# Fitting a nanobody to a surface of helices and loops

How does a protein cover a surface where greasy side chains lie right beside charged ones? Burying a leucine is generally favorable, but burying the aspartate next to it strips away water, and something has to replace those hydrogen bonds. This is the problem posed by our target, a DUF3572 domain-containing protein from Rhodobacterales, at a site made of helices and a loop near the C-terminus.

Here is the target: MLQEEAEIVALNALTWLASEGLLDAFQGATGADRSQIAAAAGQPEFLGAVLDFVLMRDDWVQGVCDAQDLPYEGLLRARAALPGGDLPHWT

And here is our starting nanobody: QLQLVESGGGLVQAGGSLRLSCTASGSTIGMGWFRQGPGKEREFVAYIYSAGGSTYYADSVKGRFTISRDNAKNTLYLQMNSLKSEDTAVYYCAAKTLRGFSTEEVWGKGTRVTVSS

Every structure and every effect on binding that we discuss is predicted by computation, and none is measured. Residues are numbered sequentially along each chain, without an antibody numbering scheme. Each design adds a mutation to the best design so far, which we call the reference, and is compared with it.

## The binder's loops against the helices

We begin in CDR3, the third binding loop, with F101Y. The phenylalanine rests against target T30, A32, A40 and F46. Predicted affinity falls, and the calculation cannot place the mutant reliably. The added hydroxyl may be costly to bury in this largely nonpolar patch.

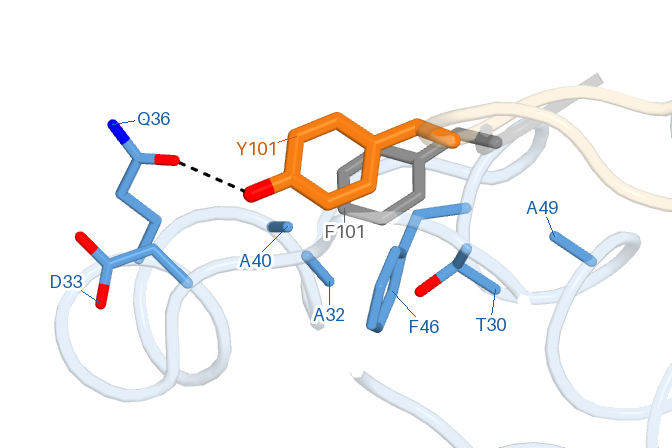
F101Y, with the old side chain in gray, the new one in orange, and target residues including T30, A32, A40 and F46 in blue. Here and below, any dashes link polar atoms that lie close in one sampled model; the discussion ignores those that don't recur across predictions.

In CDR2, S50P replaces a serine that only grazes target L55 and D58. The mutation is predicted to weaken binding. We have no dependable structure, but proline restricts the backbone and removes its amide hydrogen, so it may distort the loop.

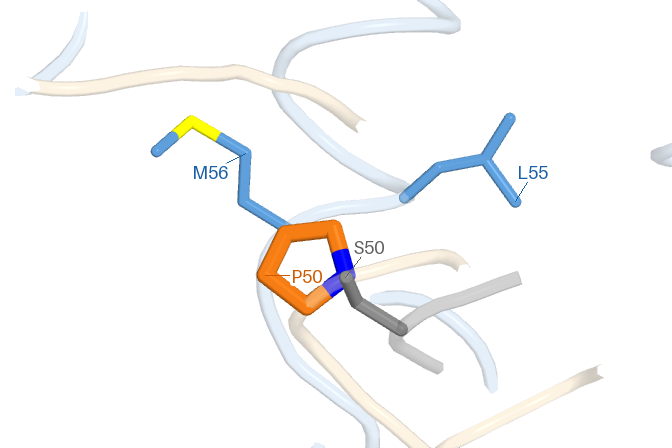
S50P beside target L55 and M56.

Now to CDR1 and I29L. The isoleucine lies against target D52, L55 and M56, where charge meets grease. Predicted affinity is far lower, and no clear binding arrangement emerges. Leucine is the same size but branches farther from the backbone, which suggests that shape matters here.

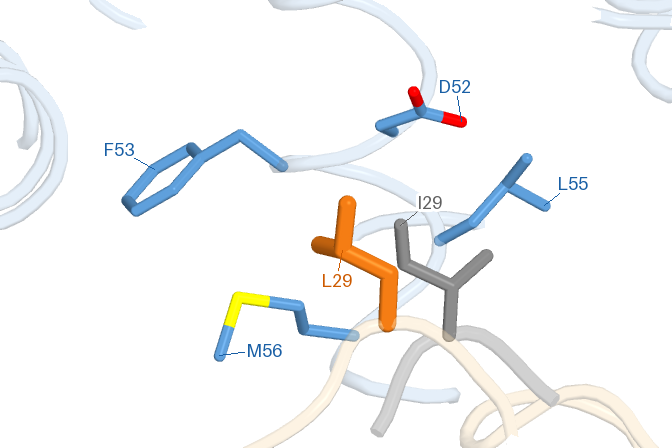
I29L with target D52, F53, L55 and M56.

## Along CDR3

E105I changes a glutamate that hydrogen-bonds to target H89 and leans on both H89 and W90. Predicted affinity is about the same, so the reference stands. The isoleucine keeps W90 but loses H89, and binder K96 comes close to target R79, another positive charge. Perhaps the hydrogen bond is worth little, or nonpolar contact offsets its loss.

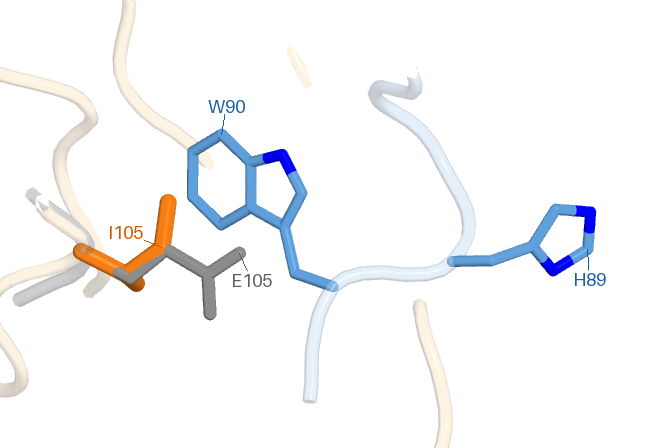
E105I near target H89 and W90.

G100S adds a side chain where glycine brushes target A29, T30 and A49. The calculation disfavors it and leaves the complex uncertain. There may be little room here, or the loop may need backbone angles that glycine adopts most easily.

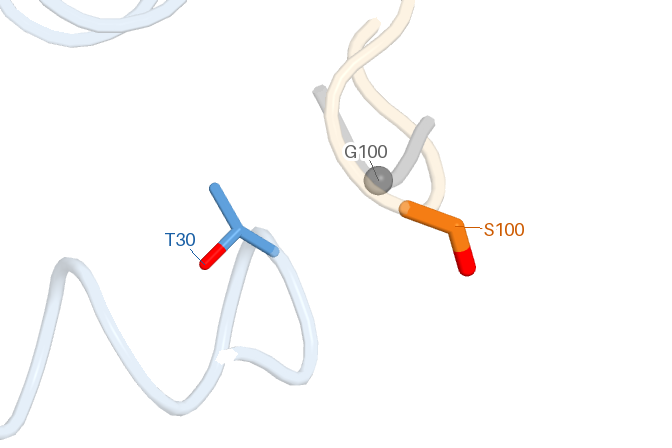
G100S next to target T30.

G100D puts an acid at that same light contact with target A29, T30 and A49. Predicted affinity is lower, again without a trustworthy structure. Since neutral serine also loses ground, giving up glycine is a simpler explanation than charge.

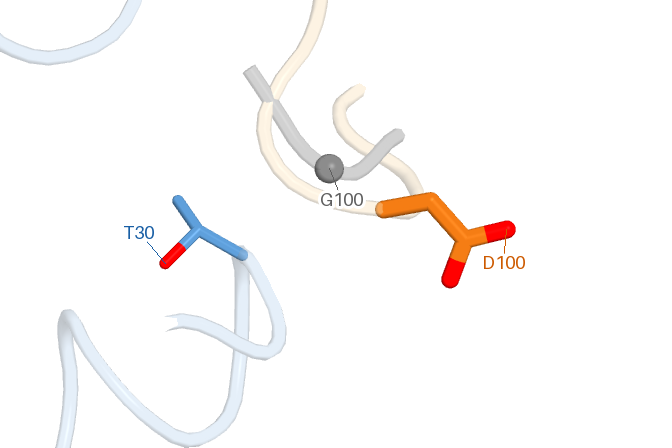
G100D next to target T30.

## In and around CDR1

G32F lies on the strand just after CDR1, where the glycine has no consistent contact with the target. Predicted affinity falls. No reliable contacts are available to explain this, though so large a ring could crowd the binder's own loops.

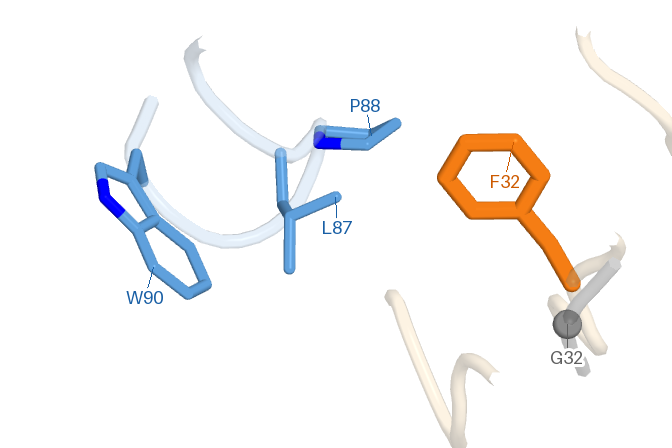
G32F with target L87, P88 and W90.

With I29F, an aromatic ring replaces the isoleucine that meets target D52, L55 and M56. This is predicted to weaken binding, and the binder's placement is unresolved. Plausibly the ring, like leucine, puts bulk where the helix leaves little space.

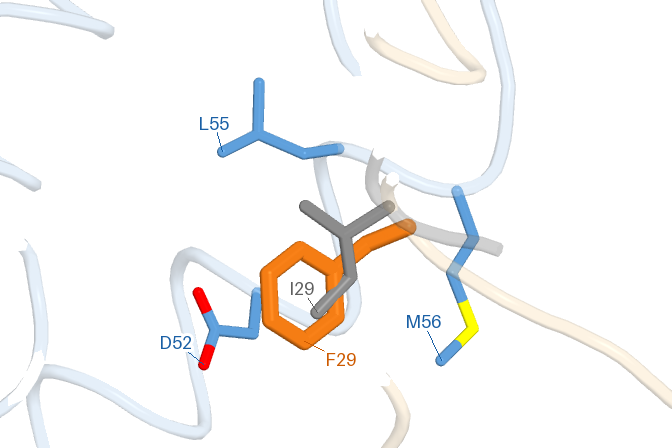
I29F beside target D52, L55 and M56.

## CDR2 and its neighboring strand

Y56D, on the strand leaving CDR2, removes a tyrosine that sits against target L87. Predicted affinity hardly moves, and we keep the tyrosine. The aspartate only skims target P88, while binder K96 picks up target L87 and binder F101 loses target A40. The ring seems dispensable, perhaps because the lysine helps cover L87.

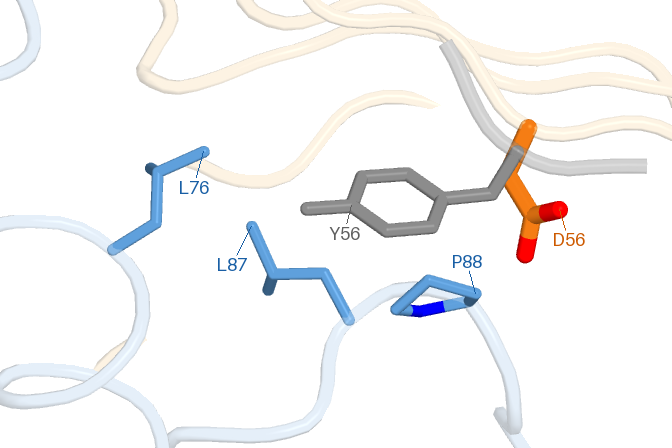
Y56D with target L76, L87 and P88.

A51V enlarges an alanine nestled among target L55, R57 and D58, its backbone hydrogen-bonded to target Y72. The design is disfavored by the calculation, which settles on no convincing complex. The extra methyl groups probably overfill a snug spot.

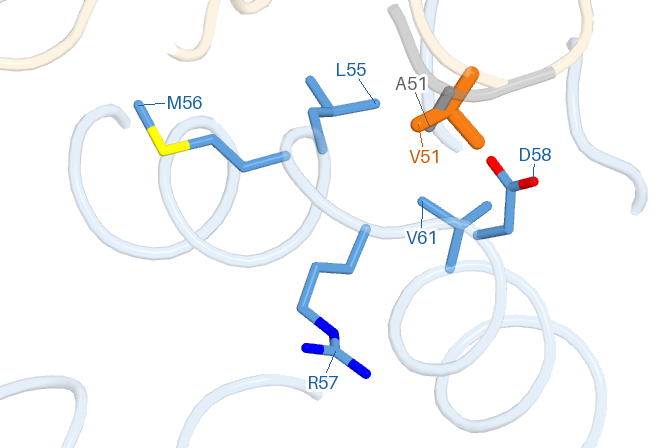
A51V among target L55, M56, R57, D58 and V61.

Nearby, G53E replaces a glycine in glancing contact with target Y72. Predicted affinity is essentially unchanged, and the mutation is set aside. Glutamate touches Y72 just as lightly, so it likely faces solvent. Elsewhere, binder I29 loses target L55 and binder Y47 loses target L87, at no evident net cost.

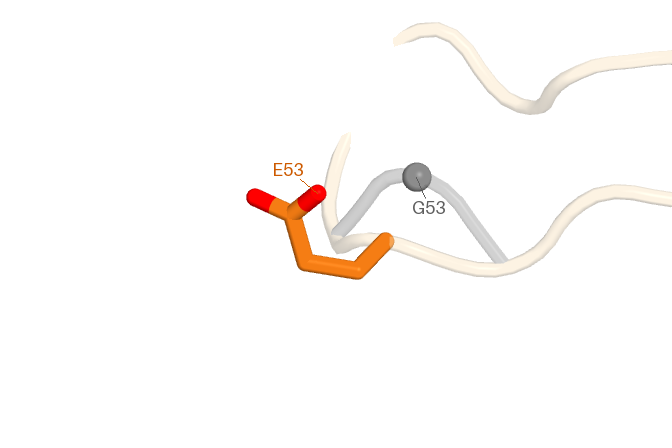
G53E, with no target residue close enough to be drawn.

## The base of CDR3

Our reference is still the starting nanobody. A95Y changes an alanine at the foot of CDR3 that just reaches target W90. Predicted affinity drops, and the geometry is too uncertain to read. Tyrosine may be too large for the base of this loop.

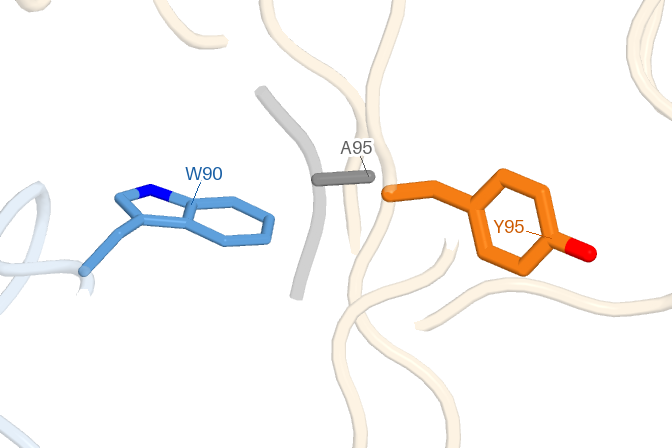
A95Y near target W90.

Next door, A94L replaces an alanine that lies directly against target W90. Predicted affinity rises, and this design becomes the reference. The leucine itself makes no lasting target contact, although binder Y49 gains contact with target L87. The effect may therefore be indirect, with leucine altering the binder's own packing and how it meets the target's loop.

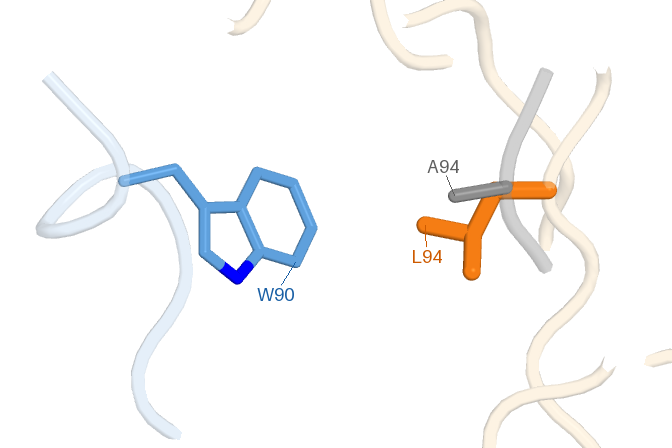
A94L near target W90.

E105D shortens the glutamate at the other end of CDR3, which in this reference no longer touches the target consistently. The calculation favors the mutation, so we carry it forward with A94L. Aspartate has no regular target partner either, and the contacts do not explain the gain.

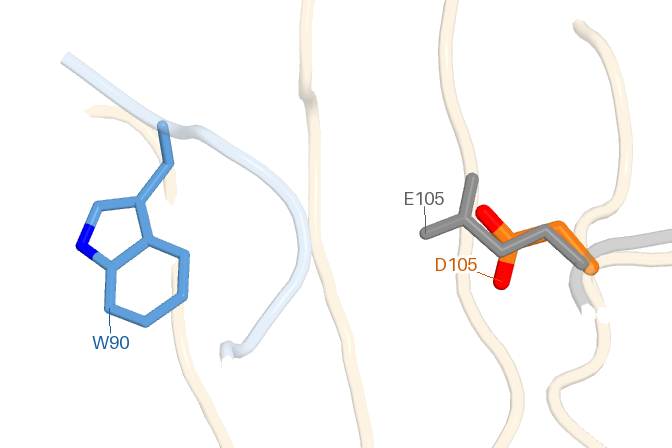
E105D with target W90.

## CDR1 and the helix bearing target D52

I29Y brings both a ring and a hydroxyl to the spot where isoleucine touches target D52, L55 and M56. Predicted affinity falls sharply. Yet tyrosine keeps those neighbors and hydrogen-bonds to D52, and binder A51 gains a backbone-to-backbone hydrogen bond with target L55. In CDR3, binder L98 gains target M56, binder F101 trades target A49 for Q36, and binder K96 loses target P88. These contacts do not account for so large a drop. Accommodating the ring may impose strain.

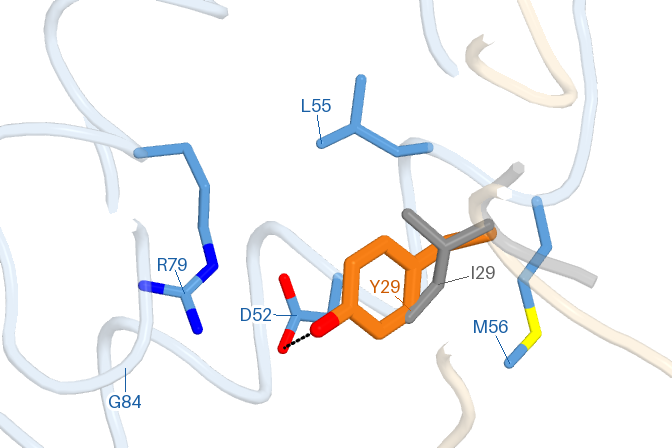
I29Y with target D52, L55, M56, R79 and G84.

I29S puts a small polar residue in place of that same isoleucine against target D52, L55 and M56. It is predicted to strengthen binding, and the reference becomes I29S/A94L/E105D. Serine gives up L55 and M56 but touches D52 and hydrogen-bonds to it. Binder Y49 now meets target L55, binder A51 bonds backbone to backbone with L55, and binder K96 bonds to the backbone of target G84. Binder K96 and F101 lose target P88 and A49, respectively.

Notice that the tyrosine design also makes the hydrogen bonds to D52 and L55, so those alone cannot be the answer. The likelier reading is that serine satisfies the acid without the bulk of leucine, phenylalanine or tyrosine.

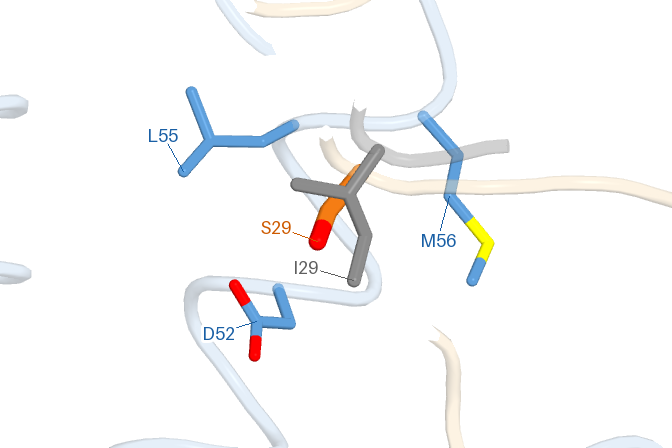
I29S beside target D52, L55 and M56.

G30A adds a methyl group to the adjacent glycine, which has no persistent target contact. Predicted affinity stays about level, and the reference keeps its glycine. Alanine also stays clear of the target, so the methyl is probably just tolerated.

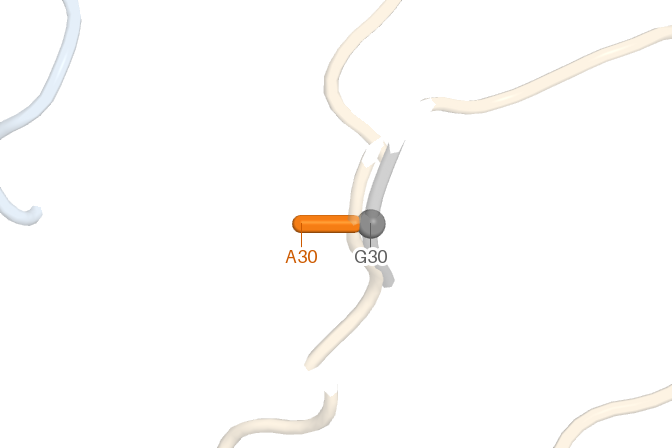
G30A, with no target residue near enough to appear.

## The interface as a whole

The best design is I29S/A94L/E105D. Its predicted affinity is far higher than that of the starting nanobody, though the modelled interface carries only moderate confidence.

Its sequence is: QLQLVESGGGLVQAGGSLRLSCTASGSTSGMGWFRQGPGKEREFVAYIYSAGGSTYYADSVKGRFTISRDNAKNTLYLQMNSLKSEDTAVYYCLAKTLRGFSTEDVWGKGTRVTVSS

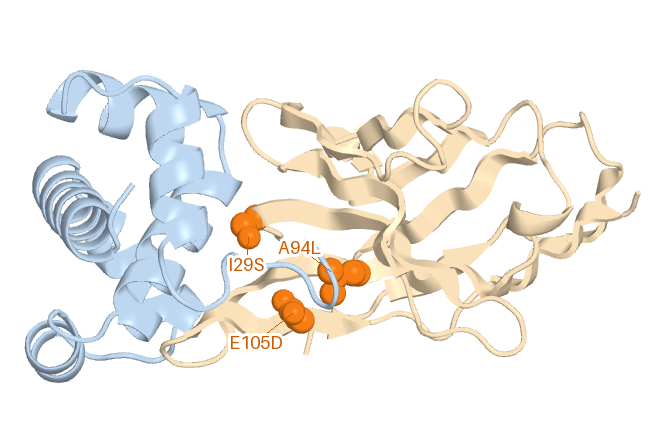
The final complex, with the target in pale blue, the binder in pale orange, and the side chains that differ from the start as orange spheres.

So what does this target want? Around its charged D52, the predictions favor small hydroxyl side chains: binder S29 and T103 both hydrogen-bond to it, and T103 also bonds to target R79. The neighboring helical surfaces take nonpolar and aromatic groups, with binder F101 on target T30, A32, Q36 and F46, binder L98 on target A49, F53 and M56, and binder Y49 on target L55 and L76. A small binder A51 appears to let the CDR2 backbone bond to target L55, D58 and Y72.

Along the target's loop, the final model no longer leans on W90. Binder F44 and Y47 cover target L87, binder F34, W107 and now L94 meet target P88, and binder K96 bonds to the backbone of target G84 and D86. Many of these roles rest on the model alone, whereas individual mutations support leucine at binder position 94 and aspartate at 105.

The predictions disfavor large replacements at binder position 29, added bulk at 32, 51 and 95, proline at 50, serine or aspartate in place of G100, and a hydroxyl on F101. They favor a binder that keeps its close approaches small, covers the greasy patches, and meets the target's aspartate with short hydrogen-bond donors.